Side-chain substitutions in a minibinder against an alpha-D-phosphohexomutase domain protein

The target was an alpha-D-phosphohexomutase C-terminal domain-containing protein from Fungi incertae sedis.

Target sequence: MSLRAVLADFYAQYGRHYFARYDYEDVSSDGAKGMMAELRANLPAAGSLVLGNADMVVQESGDFSYTDPVDGSFTSGQGLYVRLENGSRFVFRLSGTGSQGATIRLYAEQYHATQVDLDPQQALGPLLQAALAVAKLQEYTGRDAPTVIT

Starting binder: MYEELIANDNLEQVGGFSFTPKGANIYIFKDKKKKGKILYSVFKKDGSEELKTYSEKELIEYLLSQ

Predicted structure:
């Protein structure tokens, strides 16, 4: 039995988790850093509604860190996440913040209990729109579309 | 957890899904240090790792045993 067939059976029994990553490449380093600094200072609190949306109740938000399993090094400030009570979440990370430009990566995951055959971008649309608005990405970067969608 | 995987610059997430009665999430990464092999990582609801494998067959066997 193929992995595709196993997943289709699981989706039918348990629901589906849709995923996408939006990359905003070559944005202003100052713009990207400004966006992340404001987002960190104003992360939606547990129990609040994202942009007043009753379907987007925040379970937890915060900053995450990374401990390299090979050399044991610890790095904080790896990204900012918002996890919703319905199992959905979004994460913003920065990379490449040197003198040339930065890349902002938005990771979005949306759970649907019964609608398991949606187009992934349509399934994620409301969550992606909310994440971009909360981060004020267009204001800080001038971008209205990602460079790469994965 | 999951956040630690996406913070690892050698891993590029290319997918994910969950199986709700168990409360586990399965994340799919391309591992740059392993010539782009696909890493499957299974986390329980409490954030603990239940399976980490490059073997699609092992993942299928795990899923079918659930």
């Amino acid at each position: 039995m193929s992995l595709r067939a196993v997943l289709a059976d699981f989706y039918a029994q348990y629901g589906r988790h849709y995923f996408a990553r939006y990359d905003y490449e070559d944005v202003s380093s100052d713009g990207a850093k400004g966006m992340m600094a404001e987002l960190r200072a104003n992360l939606p609190a547990a129990g609040s509604l994202v942009l007043g949306n009753a379907d987007m109740v925040v379970q937890e938000s915060g900053d995450f860190s990374y401990t390299d399993p090979v050399d044991g090094s610890f790095t904080s400030g790896q990204g900012l996440y918002v996890r919703l009570e319905n199992g959905s979440r979004f994460v913003f990370r920065l990379s490449g913040t040197g003198s040339q430009g930065a890349t902002i990566r938005l990771y979005a995951e949306q759970y649907h209990a019964t609608q398991v055959d949606l187009d992934p971008q349509q399934a994620l649309g409301p969550l992606l729109q909310a994440a971009l608005a909360v981060a004020k990405l267009q204001e800080y970067t001038g971008r209205d579309a990602p460079t790469v969608i994965t | 957890m999951y956040e630690e995987l996406i913070a690892n610059d050698n891993l590029e997430q290319v997918g994910g899904f969950s199986f709700t009665p168990k409360g586990a999430n399965i994340y799919i990464f391309k591992d740059k240090k392993k010539k782009g092999k696909i890493l499957y990582s299974v986390f329980k609801k409490d954030g603990s790792e239940e399976l980490k494998t490059y073997s699609e067959k092992e993942l299928i066997e795990y899923l079918l045993s659930q």

All the structures and outcomes here came from computer predictions of the complex and its interface, and none was measured.

Step 1 made Q13F in the binder's first strand and L59F in its second helix, and predicted affinity rose sharply. Phe13 lay against target Phe19, as the glutamine had, and Phe59 kept the leucine's contact with target Leu3. Both rings plausibly suited these nonpolar partners, though neither was tested alone. The pose also shifted: binder Gly16 gained a backbone hydrogen bond with target His17, while a salt bridge to target Arg21 was lost. This design became the reference.

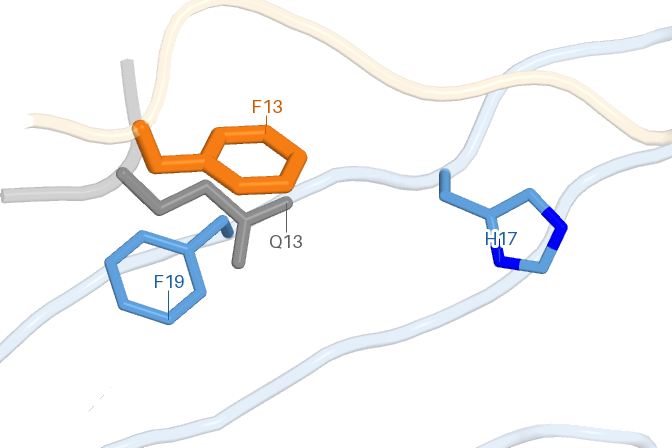
Q13F near target His17 and Phe19, with the old binder laid onto the new pose, the old side chain gray, the new one orange and target residues blue. Dashes in these pictures mark polar contacts in a single prediction; the text goes by what most predictions agree on, which may be fewer bonds.

Step 2 combined F13Q with S18D, both in the first strand, and scored far below the reference. No reliable pose emerged. Binder Ser18 had hydrogen-bonded to target His17 and rested against Tyr111, where a charged aspartate may have fitted poorly. The ring facing target Phe19 had gone too, so the cause stayed ambiguous.

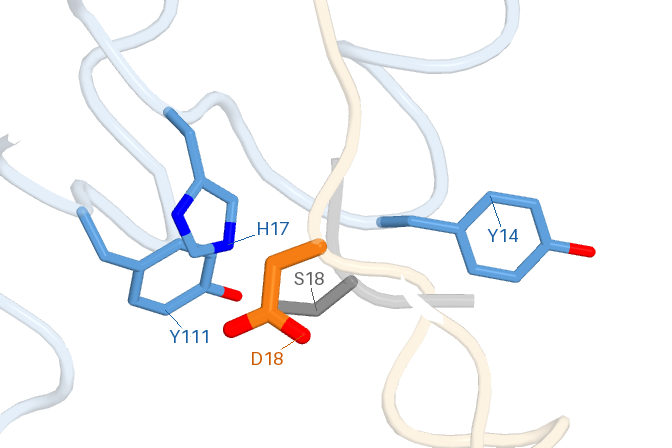
S18D laid onto the earlier pose, with target Tyr14, His17 and Tyr111.

Step 3, K37Y in the third strand with K45S in a loop, was computed to be strongly favorable. Lys37 had made no lasting contact, whereas Tyr37 reached target Leu3, probably extending the nonpolar cover around it. Position 45 had no steady partner before or after, though its contribution could not be excluded. Despite losing salt bridges to target Arg89 and Arg93, this variant took over as the reference.

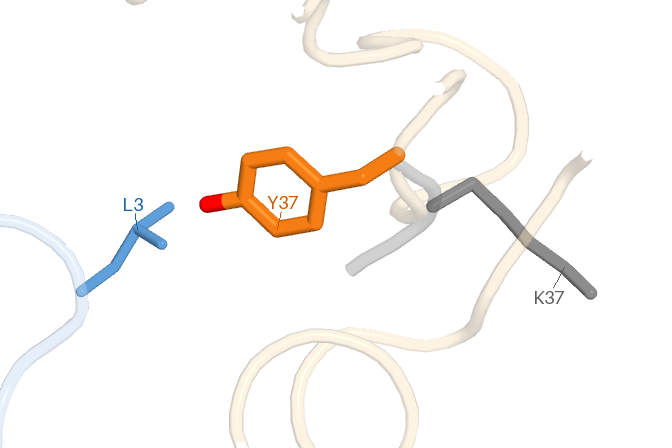
K37Y beside target Leu3.

Step 4 brought A7F, F43Y and the reversal F59L, which together were expected to help. In the first helix, Ala7 had touched only target Arg93, but Phe7 spread across Phe64, Val91, Arg93 and Tyr107. Filling that largely nonpolar patch was the likeliest source of the gain, although it was not isolated. Position 43, in the third strand, still lacked a steady contact, and Leu59 still met target Leu3. All three substitutions were carried forward.

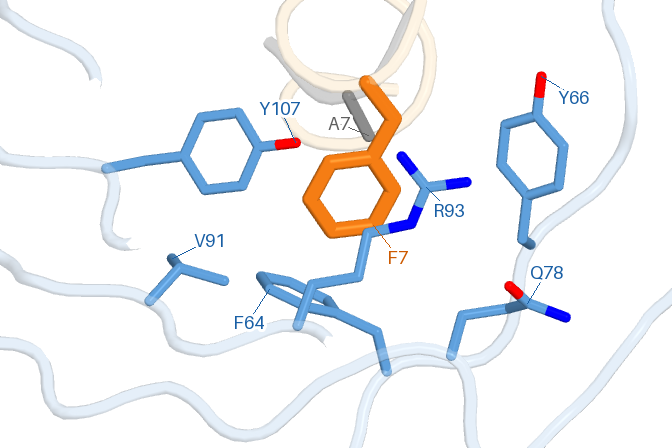
A7F among target Phe64, Val91, Arg93 and Tyr107.

Step 5 tried F7L and D9T, and predicted affinity fell steeply. The complex could not be modelled with confidence. Leucine offered less surface than the ring to the patch around target Phe64. In the following loop, threonine could not replace the salt bridges from Asp9 to target Arg21 and Arg105. Either loss might have mattered, and the reference stood.

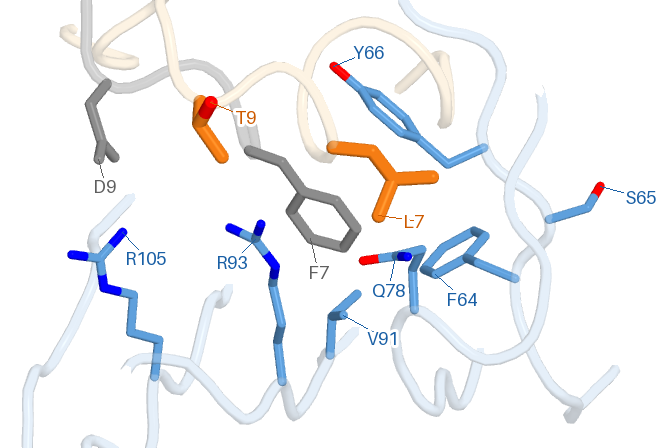
F7L and D9T laid onto the earlier pose, near target Phe64, Val91, Arg93 and Arg105.

In step 6, E3P, S18T and L59I scored well below the reference, leaving the pose uncertain. The original residues had contacted target Phe64, Tyr111 and Leu3, respectively. Proline could have disturbed the first helix, while threonine and isoleucine both branch close to the backbone and may have crowded their sites. These possibilities could not be separated.

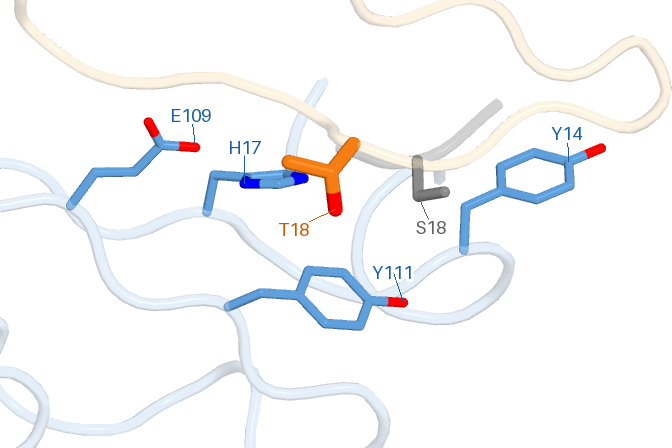
S18T laid onto the earlier pose, with target Tyr14, His17, Glu109 and Tyr111.

Step 7 paired Y2F with L63I and was expected to hurt considerably. In the first helix, Tyr2 had lain against target Arg89 and hydrogen-bonded to Glu109. Phe2 kept Arg89 and met Tyr107, but had no hydroxyl for that bond. Ile63, in the second helix, retained target Val6 and Phe10, while binder Phe7 slipped off target Phe64. The missing hydroxyl was a plausible cause, but the pair was discarded without being separated.

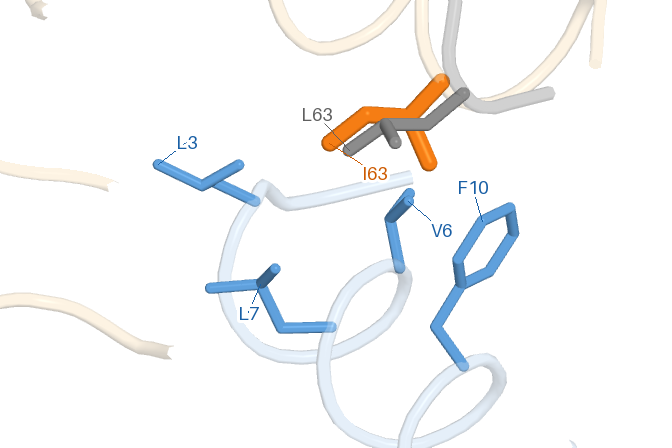
L63I facing target Leu3, Val6, Leu7 and Phe10.

For step 8, G16N and L63R, the computed effect was highly unfavorable. In the first strand, Asn16 still hydrogen-bonded to target His17, but the backbone-to-backbone pairing made by glycine was gone. Arg63 still touched target Val6 and Phe10, which put a charge beside a greasy surface. Binder Phe7 again lost target Phe64, suggesting a wider disturbance, and the reference was unchanged.

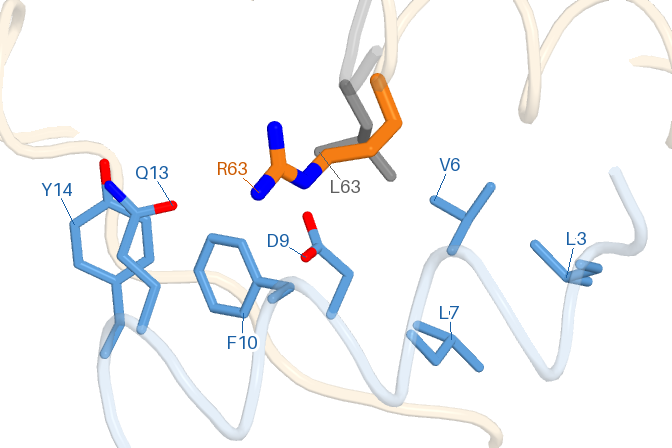
L63R near target Val6, Asp9, Phe10 and Tyr14.

Step 9 introduced Y2Q, F13V and Y27N, and predicted affinity dropped a long way. There was no trustworthy pose to inspect. Binder Tyr2 and Tyr27, the latter in the second strand, had both hydrogen-bonded to target Glu109, and Phe13 had covered target Phe19. The smaller replacements probably lacked the reach and flat surface of those three rings.

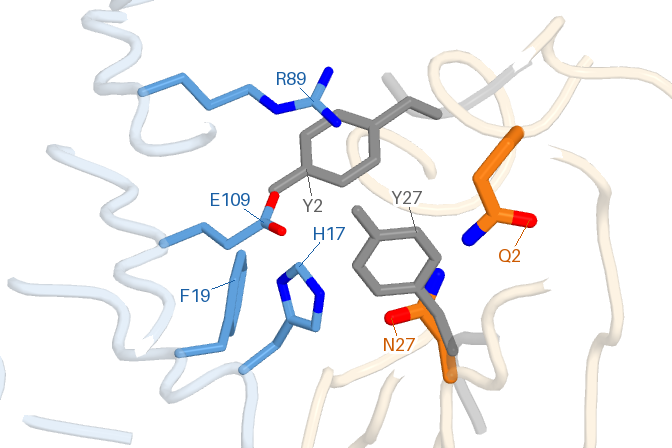
Y27N and Y2Q laid onto the earlier pose, with target His17, Phe19, Arg89 and Glu109.

Step 10, with E4Y, I6V and F13I, scored far below the reference and gave no dependable placement. From the first helix, Glu4 had contacted target Tyr66, Thr67 and Pro69 and hydrogen-bonded to the Thr67 backbone. Binder Ile6 and Phe13 had shared target Phe19. Shrinking both may have loosened that packing, and the bulky tyrosine may not have reproduced the glutamate's bond.

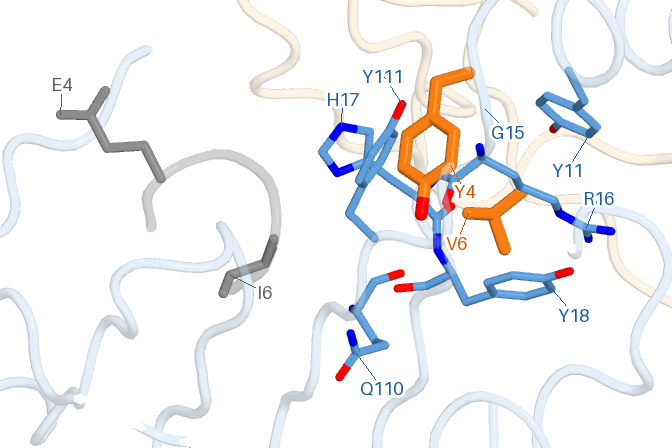
E4Y and I6V laid onto the earlier pose, with target Arg16, His17, Tyr18 and Tyr111.

Step 11 made Y2G and Y37K, a pair expected to hurt badly. The prediction settled on no clear pose. Glycine removed the side chain that had met target Arg89 and Glu109, and it also tends to destabilize helices. Lysine gave up the ring that had reached target Leu3. Neither was kept.

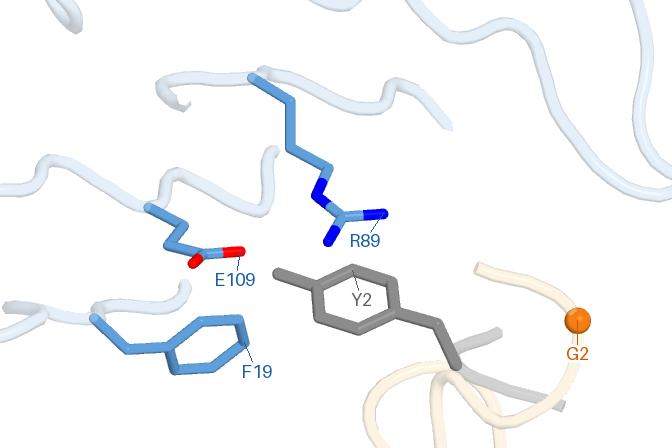
Y2G laid onto the earlier pose, with target Phe19, Arg89 and Glu109.

In step 12, G16N returned alongside F19N, and predicted affinity fell markedly. Asn16 hydrogen-bonded to target His17 and Glu109, but once more the backbone pairing was lost. Binder Phe19, in the first strand, had nestled against target Phe10 and Tyr14, whereas Asn19 only grazed Tyr14. The new polar bonds apparently did not repay the lost pairing and aromatic packing, so the reference stayed.

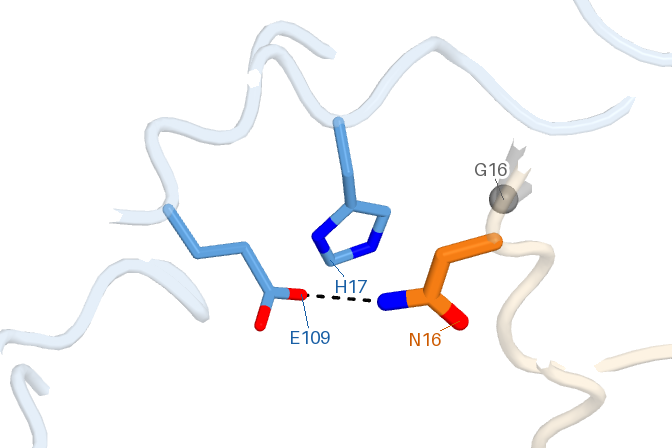
G16N beside target His17 and Glu109.

Step 13, P21L with N25G, was computed to be very unfavorable, and its pose was unresolved. Binder Pro21 had rested on target Tyr14 from a loop, and Asn25 in the second strand had only brushed target His17. Such modest contacts did not explain so large a drop. Added flexibility around the loop was one possibility.

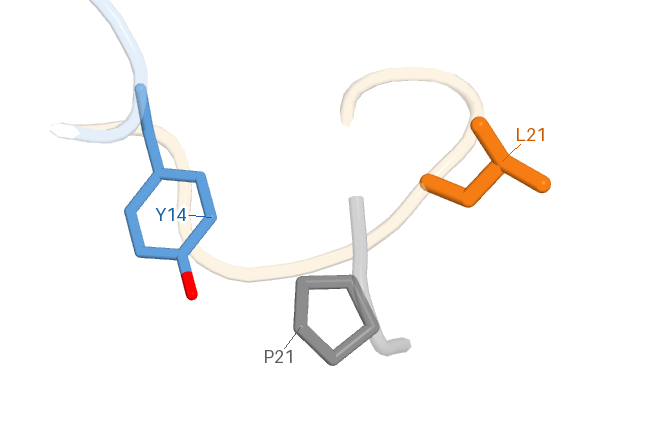
P21L laid onto the earlier pose, beside target Tyr14.

Step 14 placed G15R and S18Y in the first strand and scored much lower than the reference. No convincing complex was predicted. Gly15 had just skimmed target Tyr11, and Ser18 had sat against target Tyr111. Two large side chains may have obstructed the strand's close approach. Aspartate, threonine and tyrosine at position 18 had all accompanied steep declines, though always with other substitutions.

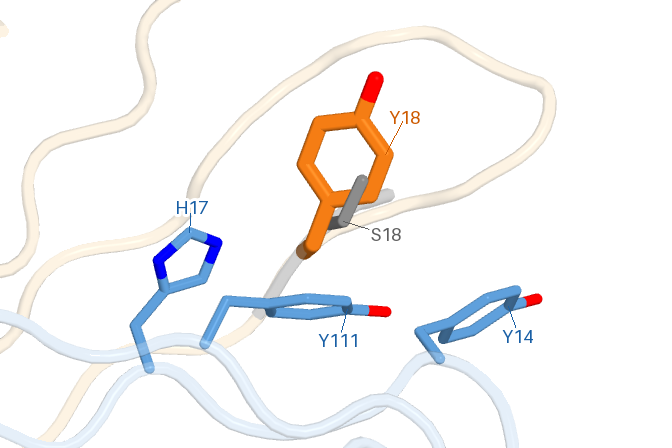
S18Y laid onto the earlier pose, with target Tyr14, His17 and Tyr111.

With F17L and Y27H in step 15, predicted affinity fell heavily and the binder's position became uncertain. In the first strand, Phe17 had touched three target rings, Phe10, Tyr11 and Tyr14, which leucine would probably cover less well. Tyr27 had lain against target His17 while bonding to Glu109, and a shorter histidine might not have spanned both. The pair was dropped.

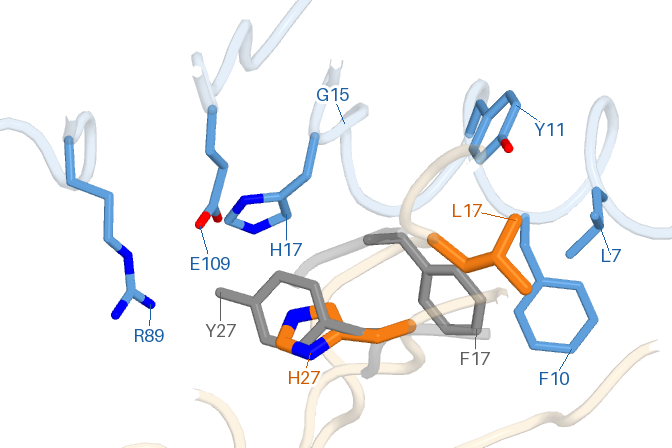
F17L and Y27H laid onto the earlier pose, with target Phe10, Tyr11, His17 and Glu109.

Step 16 tested F7W and L63W, which scored far below the reference. Trp7 kept target Phe64, Arg93 and Tyr107, but traded Val91 for Gln78 and Gly79. Trp63 touched target Val6 and Phe10, as leucine had. With so much retained, the contacts did not clearly explain the result, although either larger ring may have fitted less snugly.

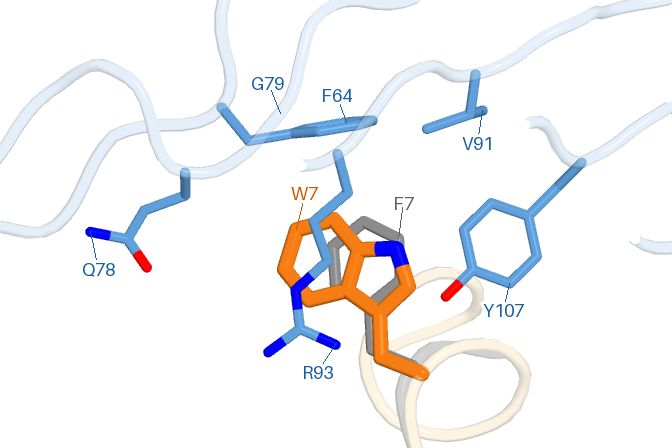
F7W among target Phe64, Gln78, Gly79, Val91, Arg93 and Tyr107.

The best design overall was the reference from step 4. It carried A7F, Q13F, K37Y, F43Y and K45S, had a confidently predicted interface, and scored far above the starting binder.

Final binder: MYEELIFNDNLEFVGGFSFTPKGANIYIFKDKKKKGYILYSVYKSDGSEELKTYSEKELIEYLLSQ

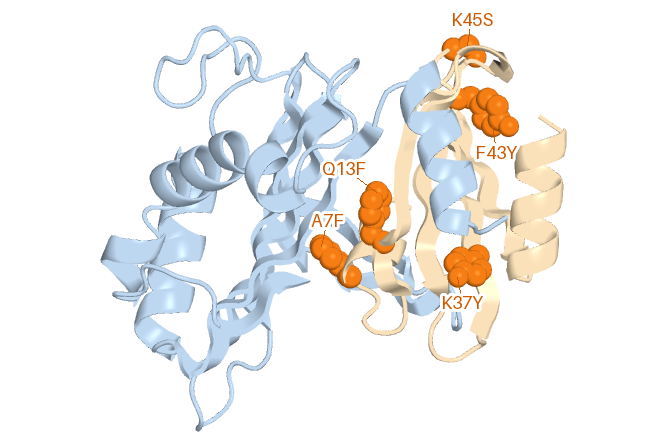
The whole final complex, with the target pale blue, the binder pale orange and side chains that differ from the start as orange spheres.

Because substitutions always came in groups, the preferences at single positions remained inferences. The predictions favored aromatic packing: binder Phe7 on the patch around target Phe64 and Val91, Phe13 with Ile6 on target Phe19, and binder Phe17 and Phe19 against target Phe10 and Tyr14. They also favored nonpolar cover for target Leu3 and Val6, supplied by binder Tyr37, Leu59, Ile60, Leu63 and Leu64.

Around that packing, the preferred polar groups were the hydroxyls of binder Tyr2 and Tyr27 for target Glu109, the charge of Asp9 for target Arg21 and Arg105, and Glu4 for the backbone of target Thr67. The binder's first strand did best with small residues at 15 and 18, a glycine at 16 pairing with target His17, and Pro21 just beyond. The predictions argued against shrinking the contacting rings, crowding that strand, placing a charge at 63, or enlarging both 7 and 63 to tryptophan.